# Tuning a minibinder against an acyl carrier protein

The target is an acyl carrier protein from Planctomycetaceae.

Target sequence: MHKYRDASQRLTIEFFNIDAVLYQQITQIVVNQFQLQPVGEPVTGAEERFQDFQHLRKVIGLEWDFWSGYSVVAKTKSAEKLVRKIAALIEMHHS

Starting binder: QNYFDFDLDGLDDEGELEQMLDMLKAINNSVQALHEIAEKNAKDPSLSPAVRDFSKRMVEIYEGMLHELKQYGLIVLARLRKAQQ

Modelled complex:
């Protein structure tokens, strides 16, 4: 698990050891546990997958790419606590 | 430190971006394997102190290389998304 802020100061938590084949399973678990609603269209590329979600007004990204692994991104500042809770769930299931 | 000098200027063609992506992945996998060996050797008490110190320096170099490859890789992925729209 690796925590950092991106160029836009967004809290990002990465799980380098999570492979692409687990993206859907982990995303579904997270979506169900935190009652997340999709905000945008899912993107599926050769070496990346991502979709944005929200709960109330807290917007997050659930993402995967070859270099980062699975990542959870706070798309709004208000979402940072939610991102930390999601990361704790992922850590418990897949560390 | 700049370990790689990939020319990304004007690289927007989908086929060329896919080739660059494949190349970056292959280099990443090779550096990752070297990184794992260097990490193991840096901690191996059966090796001489000189070899362990050299291995520690190599770990730092490989980590810098992996960091650069990630930066190039993320740029290529972003351009691929754009080319595929």
């Amino acid at each position: 698990m690796h925590k950092y802020r991106d160029a836009s100061q967004r809290l990002t938590i990465e799980f380098f050891n999570i492979d692409a084949v687990l993206y859907q399973q982990i995303t579904q678990i997270v979506v169900n546990q935190f009652q997340l609603q999709p905000v945008g269209e899912p993107v599926t590329g050769a070496e990346e997958r991502f979709q944005d979600f929200q709960h109330l007004r807290k917007v997050i990204g659930l993402e995967w790419d070859f270099w980062s692994g699975y990542s959870v991104v706070a798309k709004t500042k208000s979402a940072e606590k939610l991102v930390r809770k999601i990361a704790a769930l992922i850590e418990m299931h897949h560390s | 430190q700049n370990y790689f000098d990939f020319d990304l200027d004007g690289l927007d063609d989908e086929g060329e971006l896919e080739q660059m992506l494949d190349m970056l992945k292959a280099i990443n996998n090779s550096v990752q394997a070297l990184h794992e060996i260097a990490e193991k050797n840096a901690k191996d008490p059966s090796l001489s102190p000189a070899v362990r110190d050299f291995s520690k320096r190599m770990v730092e170099i490989y980590e810098g290389m992996l960091h650069e490859l990630k930066q190039y890789g993320l740029i290529v992925l972003a351009r691929l998304r754009k080319a595929q729209q």

All structures and binding outcomes described here are computed, and none has been checked by experiment.

## Asn28 to His, Gln32 to Val and Glu63 to Trp

The first mutant combines Asn28 to His and Gln32 to Val in the binder's first helix with Glu63 to Trp in its second, and its predicted affinity is higher than the starting design's. His28 keeps the asparagine's contact with target Phe66 and adds target Trp67. Gln32 and Glu63 had no lasting partners, whereas Val32 rests on target Phe16, and Trp63 lies against target His2, Tyr4 and Phe16 while hydrogen bonding to His2 and Glu14.

The binder shifts, giving up salt bridges to target Glu47 and Glu14. Covering aromatic surface probably outweighs that loss, though no single replacement can take the credit. This mutant becomes the current lead.

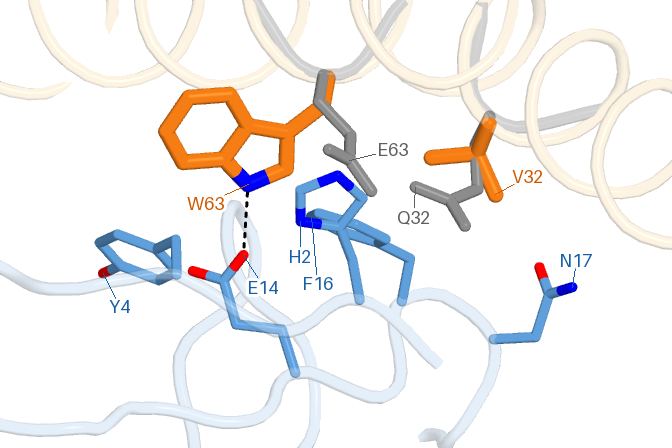
Glu63 to Trp and Gln32 to Val near target His2, Tyr4, Glu14, Phe16 and Asn17, with the old binder overlaid on the new pose, old side chains gray, new ones orange and target residues blue. These views use one predicted model apiece and draw its polar contacts as dashes; the text follows the consensus of the predictions, so the two can differ.

## Gly73 to Ile

With Gly73 to Ile in the second helix, predicted affinity is far lower than the current lead's. The glycine only grazes target Trp67, and the mutant cannot be placed reliably on the target. A branched side chain may simply not fit where glycine has only a hydrogen. Gly73 stays.

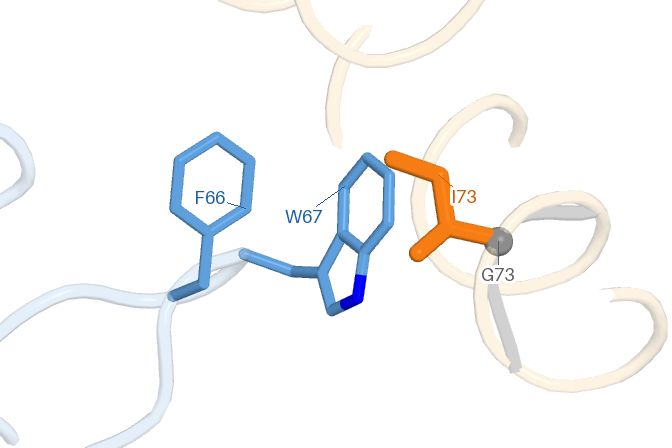
Gly73 to Ile, overlaid on the earlier design's pose, beside target Phe66 and Trp67.

## Leu69 to Ala

Changing Leu69 to Ala in the second helix lowers predicted affinity. Either side chain just brushes target Trp67, but elsewhere binder Leu24 loses that ring and binder Lys70 loses its salt bridge to target Asp65. The leucine, which is kept, may help indirectly by positioning its neighbors.

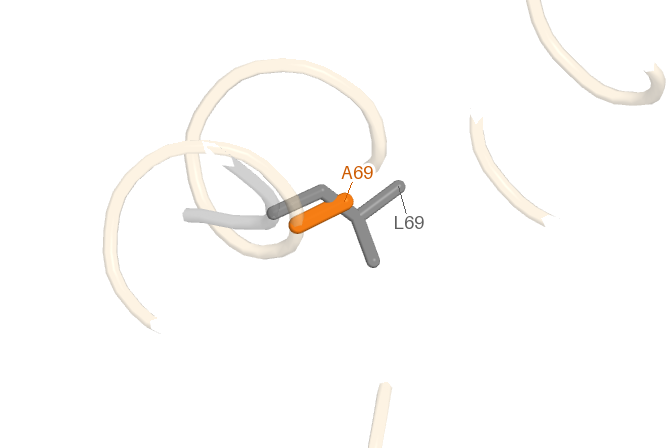
Leu69 to Ala, with no target residue close enough to be drawn.

## Lys25 to Leu, Asn29 to Leu and Arg81 to Tyr

This mutant joins Lys25 to Leu and Asn29 to Leu in the first helix with Arg81 to Tyr in the second, and predicted affinity is lower. Leu25 lies against target Phe66 and Trp67 as the lysine did. Positions 29 and 81 lose their faint contacts with target Phe66 and Glu47, respectively, although binder His28 gains a hydrogen bond to the backbone of target Trp67. The added hydrophobic surface finds no new partner, and the current lead is unchanged.

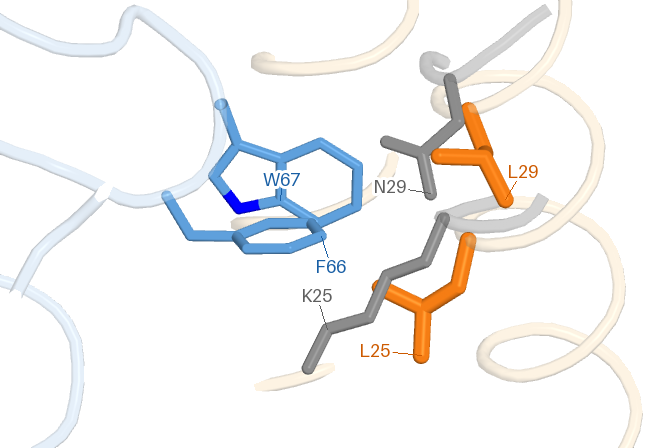
Lys25 to Leu and Asn29 to Leu beside target Phe66 and Trp67.

## Leu69 to Asn

The replacement Leu69 to Asn gives a lower predicted affinity. Asparagine hydrogen bonds to target Trp67, which leucine hardly reached, but the binder moves. Its Lys25 gains a salt bridge to target Glu47, while its Leu24 and Lys25 come off Trp67 and its Val32 leaves target Phe16. The new polar contacts apparently do not repay the lost packing, so leucine remains.

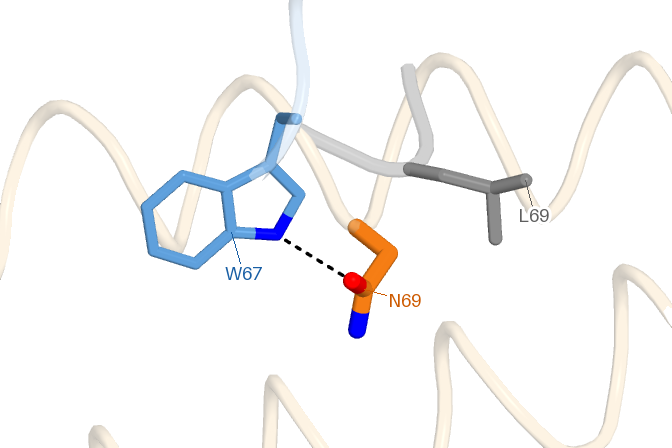
Leu69 to Asn next to target Trp67.

## His67 to Ala

For His67 to Ala, in the binder's second helix, predicted affinity comes out lower. Neither residue holds a persistent contact with the target, yet binder Glu39 and Trp63 lose hydrogen bonds to the target's Met1 backbone and Glu14, and binder Lys70 parts from target Asp65. A salt bridge gained at target Glu47 does not appear to compensate. A larger side chain here may support the surrounding polar contacts, and the alanine is dropped.

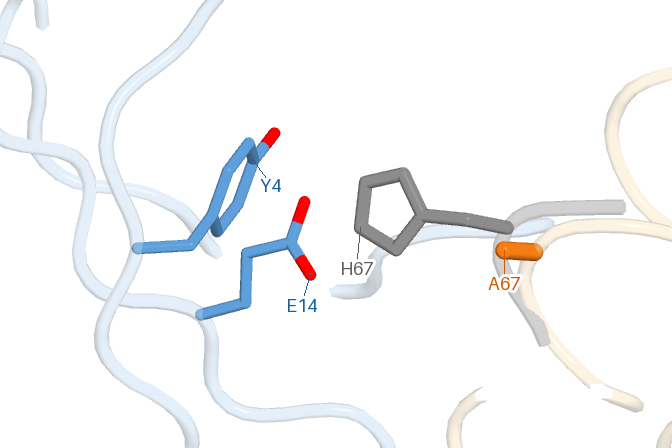
His67 to Ala near target Tyr4 and Glu14.

## His28 to Tyr

Taking His28 to Tyr in the first helix makes predicted affinity much lower. Histidine sits against target Phe66 and Trp67, while the tyrosine mutant has no trustworthy bound arrangement. The site may be too tight for the longer ring, or may depend on histidine's ring nitrogens. The current lead keeps His28.

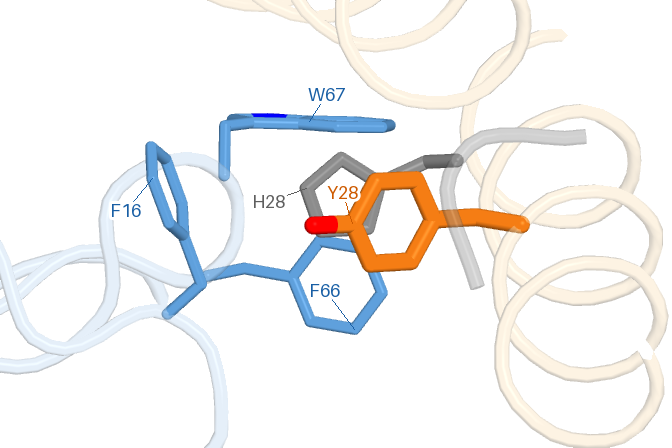
His28 to Tyr among target Phe16, Phe66 and Trp67.

## His28 to Ile, Trp63 to Leu and Gly73 to Leu

Together, His28 to Ile, Trp63 to Leu and Gly73 to Leu leave predicted affinity far lower. The mutant's position on the target is uncertain, so its contacts cannot be read. It removes the rings that met target Phe66 and Trp67 on one side and His2, Tyr4 and Phe16 on the other, and it adds bulk at binder position 73. Any of these could be responsible, and none is carried forward.

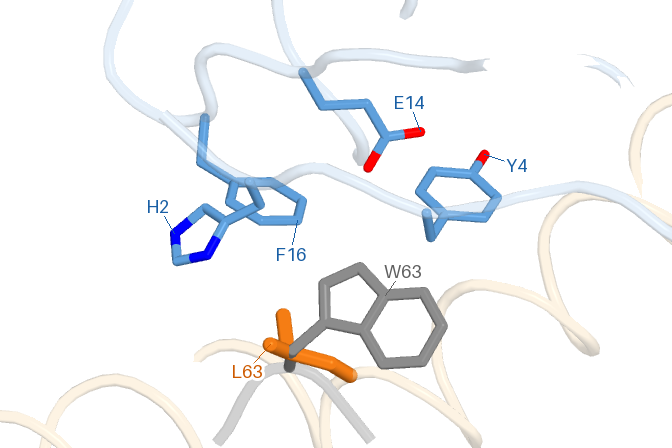
Trp63 to Leu with target His2, Tyr4, Glu14 and Phe16.

## Leu69 to Asp

With Leu69 to Asp, predicted affinity is about the same as the current lead's. Aspartate turns a marginal contact with target Trp67 into a hydrogen bond, and the binder shifts so that its Lys25 and Lys70 form salt bridges with target Glu47 and Glu14. In exchange, binder Leu24 leaves Trp67, and binder Val32 and His35 leave target Phe16. Gains and losses seem to cancel, and Leu69 is retained.

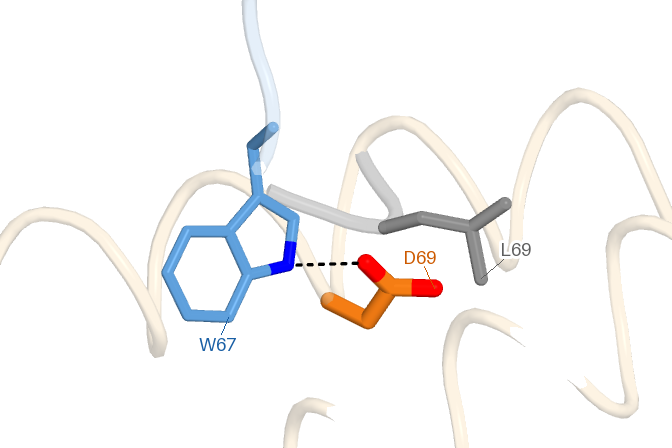
Leu69 to Asp next to target Trp67.

## Leu66 to Gly

Changing Leu66 to Gly in the binder's second helix yields higher predicted affinity. Leucine pressed against target Phe16, which glycine scarcely reaches. Binder His28 now meets that ring and hydrogen bonds to the backbone of target Trp67, and binder Lys25 pairs with target Glu47. Some contacts go, including the hydrogen bond from binder Glu36 to target Asn17.

Glycine usually costs a helix stability, but here removing the side chain may let the first helix seat better. This mutant becomes the current lead.

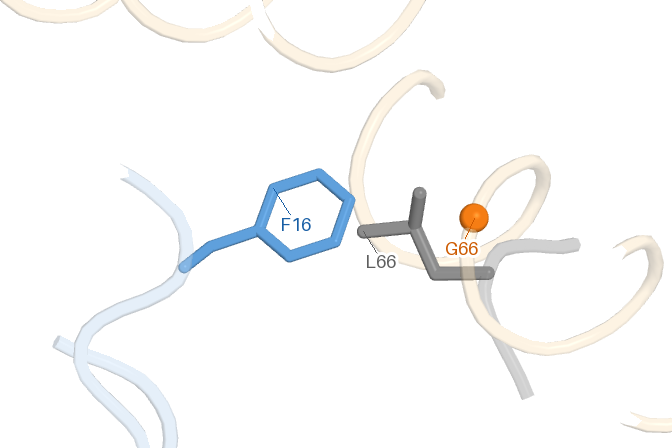
Leu66 to Gly beside target Phe16.

## Leu24 to Tyr, Trp63 to His and Leu69 to Trp

The mutant carrying Leu24 to Tyr, Trp63 to His and Leu69 to Trp has much lower predicted affinity, and no dependable complex emerges. Both leucines lay at the fringe of target Trp67, where large rings might crowd the interface. Histidine also offers less surface than tryptophan to target His2, Tyr4 and Phe16. These effects cannot be separated, and all three replacements are discarded.

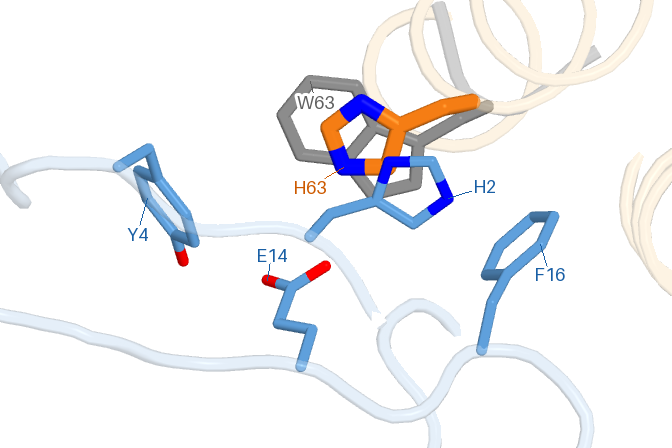
Trp63 to His, overlaid on the earlier design's pose, with target His2, Tyr4, Glu14 and Phe16.

## His28 to Leu, Trp63 to Glu and His67 to Gln

When His28 to Leu, Trp63 to Glu and His67 to Gln are combined, predicted affinity is far lower. In the current lead, His28 touches target Phe16, Phe66 and Trp67, and binder Trp63 and His67 both hydrogen bond to target Glu14. The mutant's placement is unresolved, but lost ring contacts and a negative charge near Glu14 are plausible causes. The current lead stands.

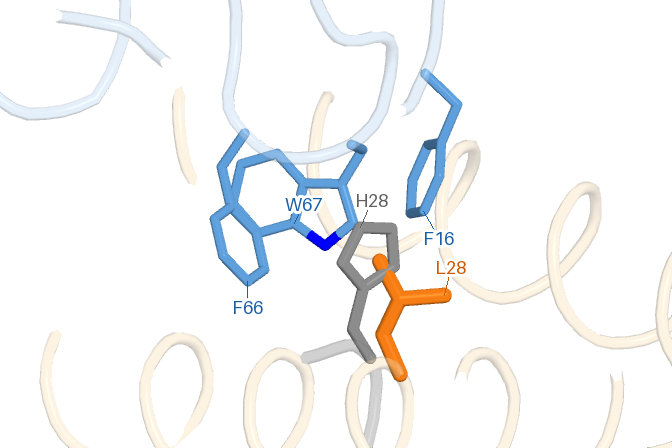
His28 to Leu among target Phe16, Phe66 and Trp67.

## Val32 to His

On its own, Val32 to His in the first helix sharply lowers predicted affinity. Valine nestles against target Phe16 and Asn17, with a backbone hydrogen bond to Asn17. Histidine touches the same residues and bonds to the Phe16 backbone instead. That modest exchange does not explain so large a drop, though a bigger, more polar side chain may be costly to bury here. Val32 stays.

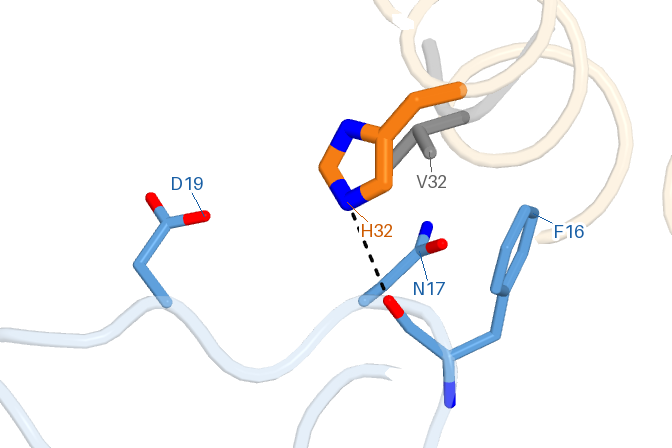
Val32 to His near target Phe16, Asn17 and Asp19.

## His28 to Phe, Asn29 to Lys and His35 to Leu

Three first-helix replacements, His28 to Phe, Asn29 to Lys and His35 to Leu, give a much lower predicted affinity. All keep their aromatic partners on the target. However, Phe28 lacks the hydrogen bond to the target's Trp67 backbone, and Leu35 lacks those to target His2 and Asn17. Binder Trp63 also loses target Tyr4 and Glu14. Packing alone seems a poor substitute for the histidines' polar contacts, though the blame cannot be assigned individually. The mutant is set aside.

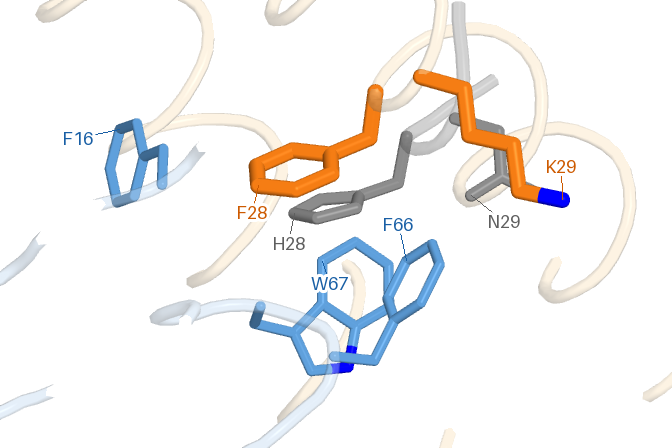
His28 to Phe and Asn29 to Lys with target Phe16, Phe66 and Trp67.

## Leu69 to Phe

After Leu69 to Phe, predicted affinity is lower. Phenylalanine skims target Trp67 just as leucine does, so the contacts offer no explanation. The current lead keeps its leucine.

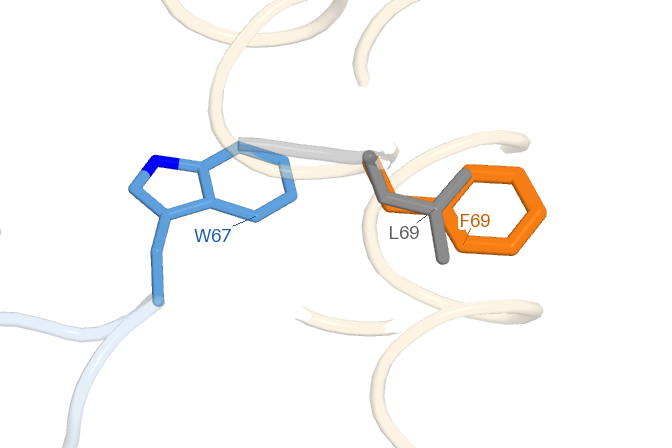
Leu69 to Phe next to target Trp67.

## His67 to Arg

With His67 to Arg in the binder's second helix, predicted affinity is higher. Histidine hydrogen bonded to target Glu14, whereas arginine lies against target Tyr4. Its long chain and flat, positively charged end suit an aromatic ring, which may account for the gain. The replacement is kept.

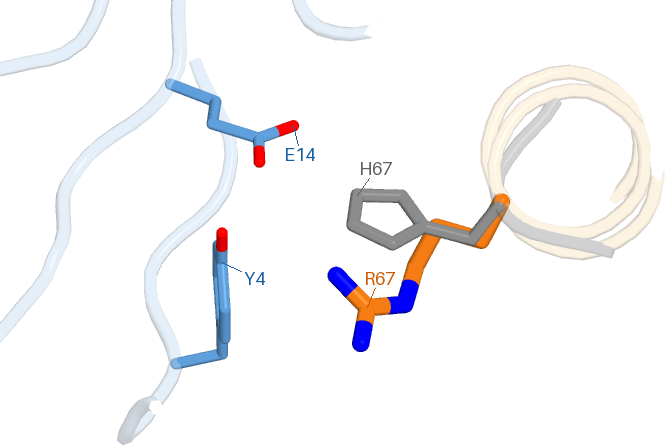
His67 to Arg near target Tyr4 and Glu14.

## The resulting design

The best design carries Asn28 to His, Gln32 to Val, Glu63 to Trp, Leu66 to Gly and His67 to Arg. Its predicted affinity is far higher than the starting binder's, and its interface is modeled with confidence.

Final binder: QNYFDFDLDGLDDEGELEQMLDMLKAIHNSVVALHEIAEKNAKDPSLSPAVRDFSKRMVEIYWGMGRELKQYGLIVLARLRKAQQ

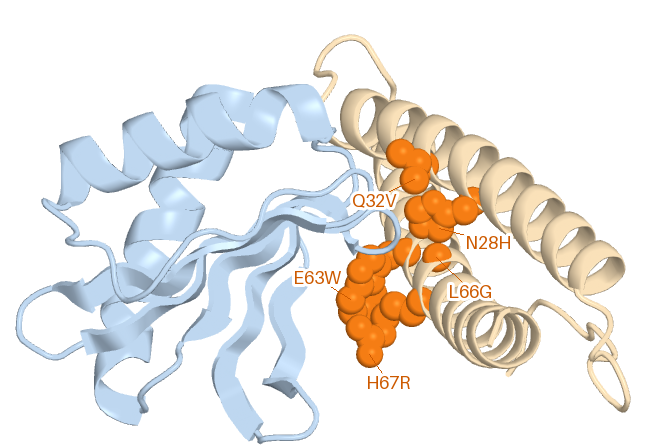
The whole final complex, with the target pale blue, the binder pale orange and side chains that differ from the start as orange spheres.

## What this target wants from a binder

The predictions favor close coverage of the target's Phe16, Phe66 and Trp67, combined with well-placed hydrogen bonds. On the binder's first helix, that means histidine at 28, touching those rings and bonding to the target backbone, a compact valine at 32, and histidine at 35, bonding to target His2 and Asn17. On the second helix, they favor tryptophan at 63 against target His2, Tyr4 and Phe16, arginine at 67 against Tyr4, and glycine over leucine at 66. Around this core, binder Lys25, Lys43 and Lys70 pair with target Glu47, Glu91 and Asp65.

The predictions disfavor bulk at binder position 73, tyrosine at 28, histidine at 32 and alanine at 67. Every mutant that gives up His28 or Trp63 fares far worse, although most carry other replacements too, and nothing tried at 69 improves on leucine. Extra hydrophobic surface without a partner brings no predicted gain, and neither does a new hydrogen bond that comes at the cost of packing against the target's aromatic rings.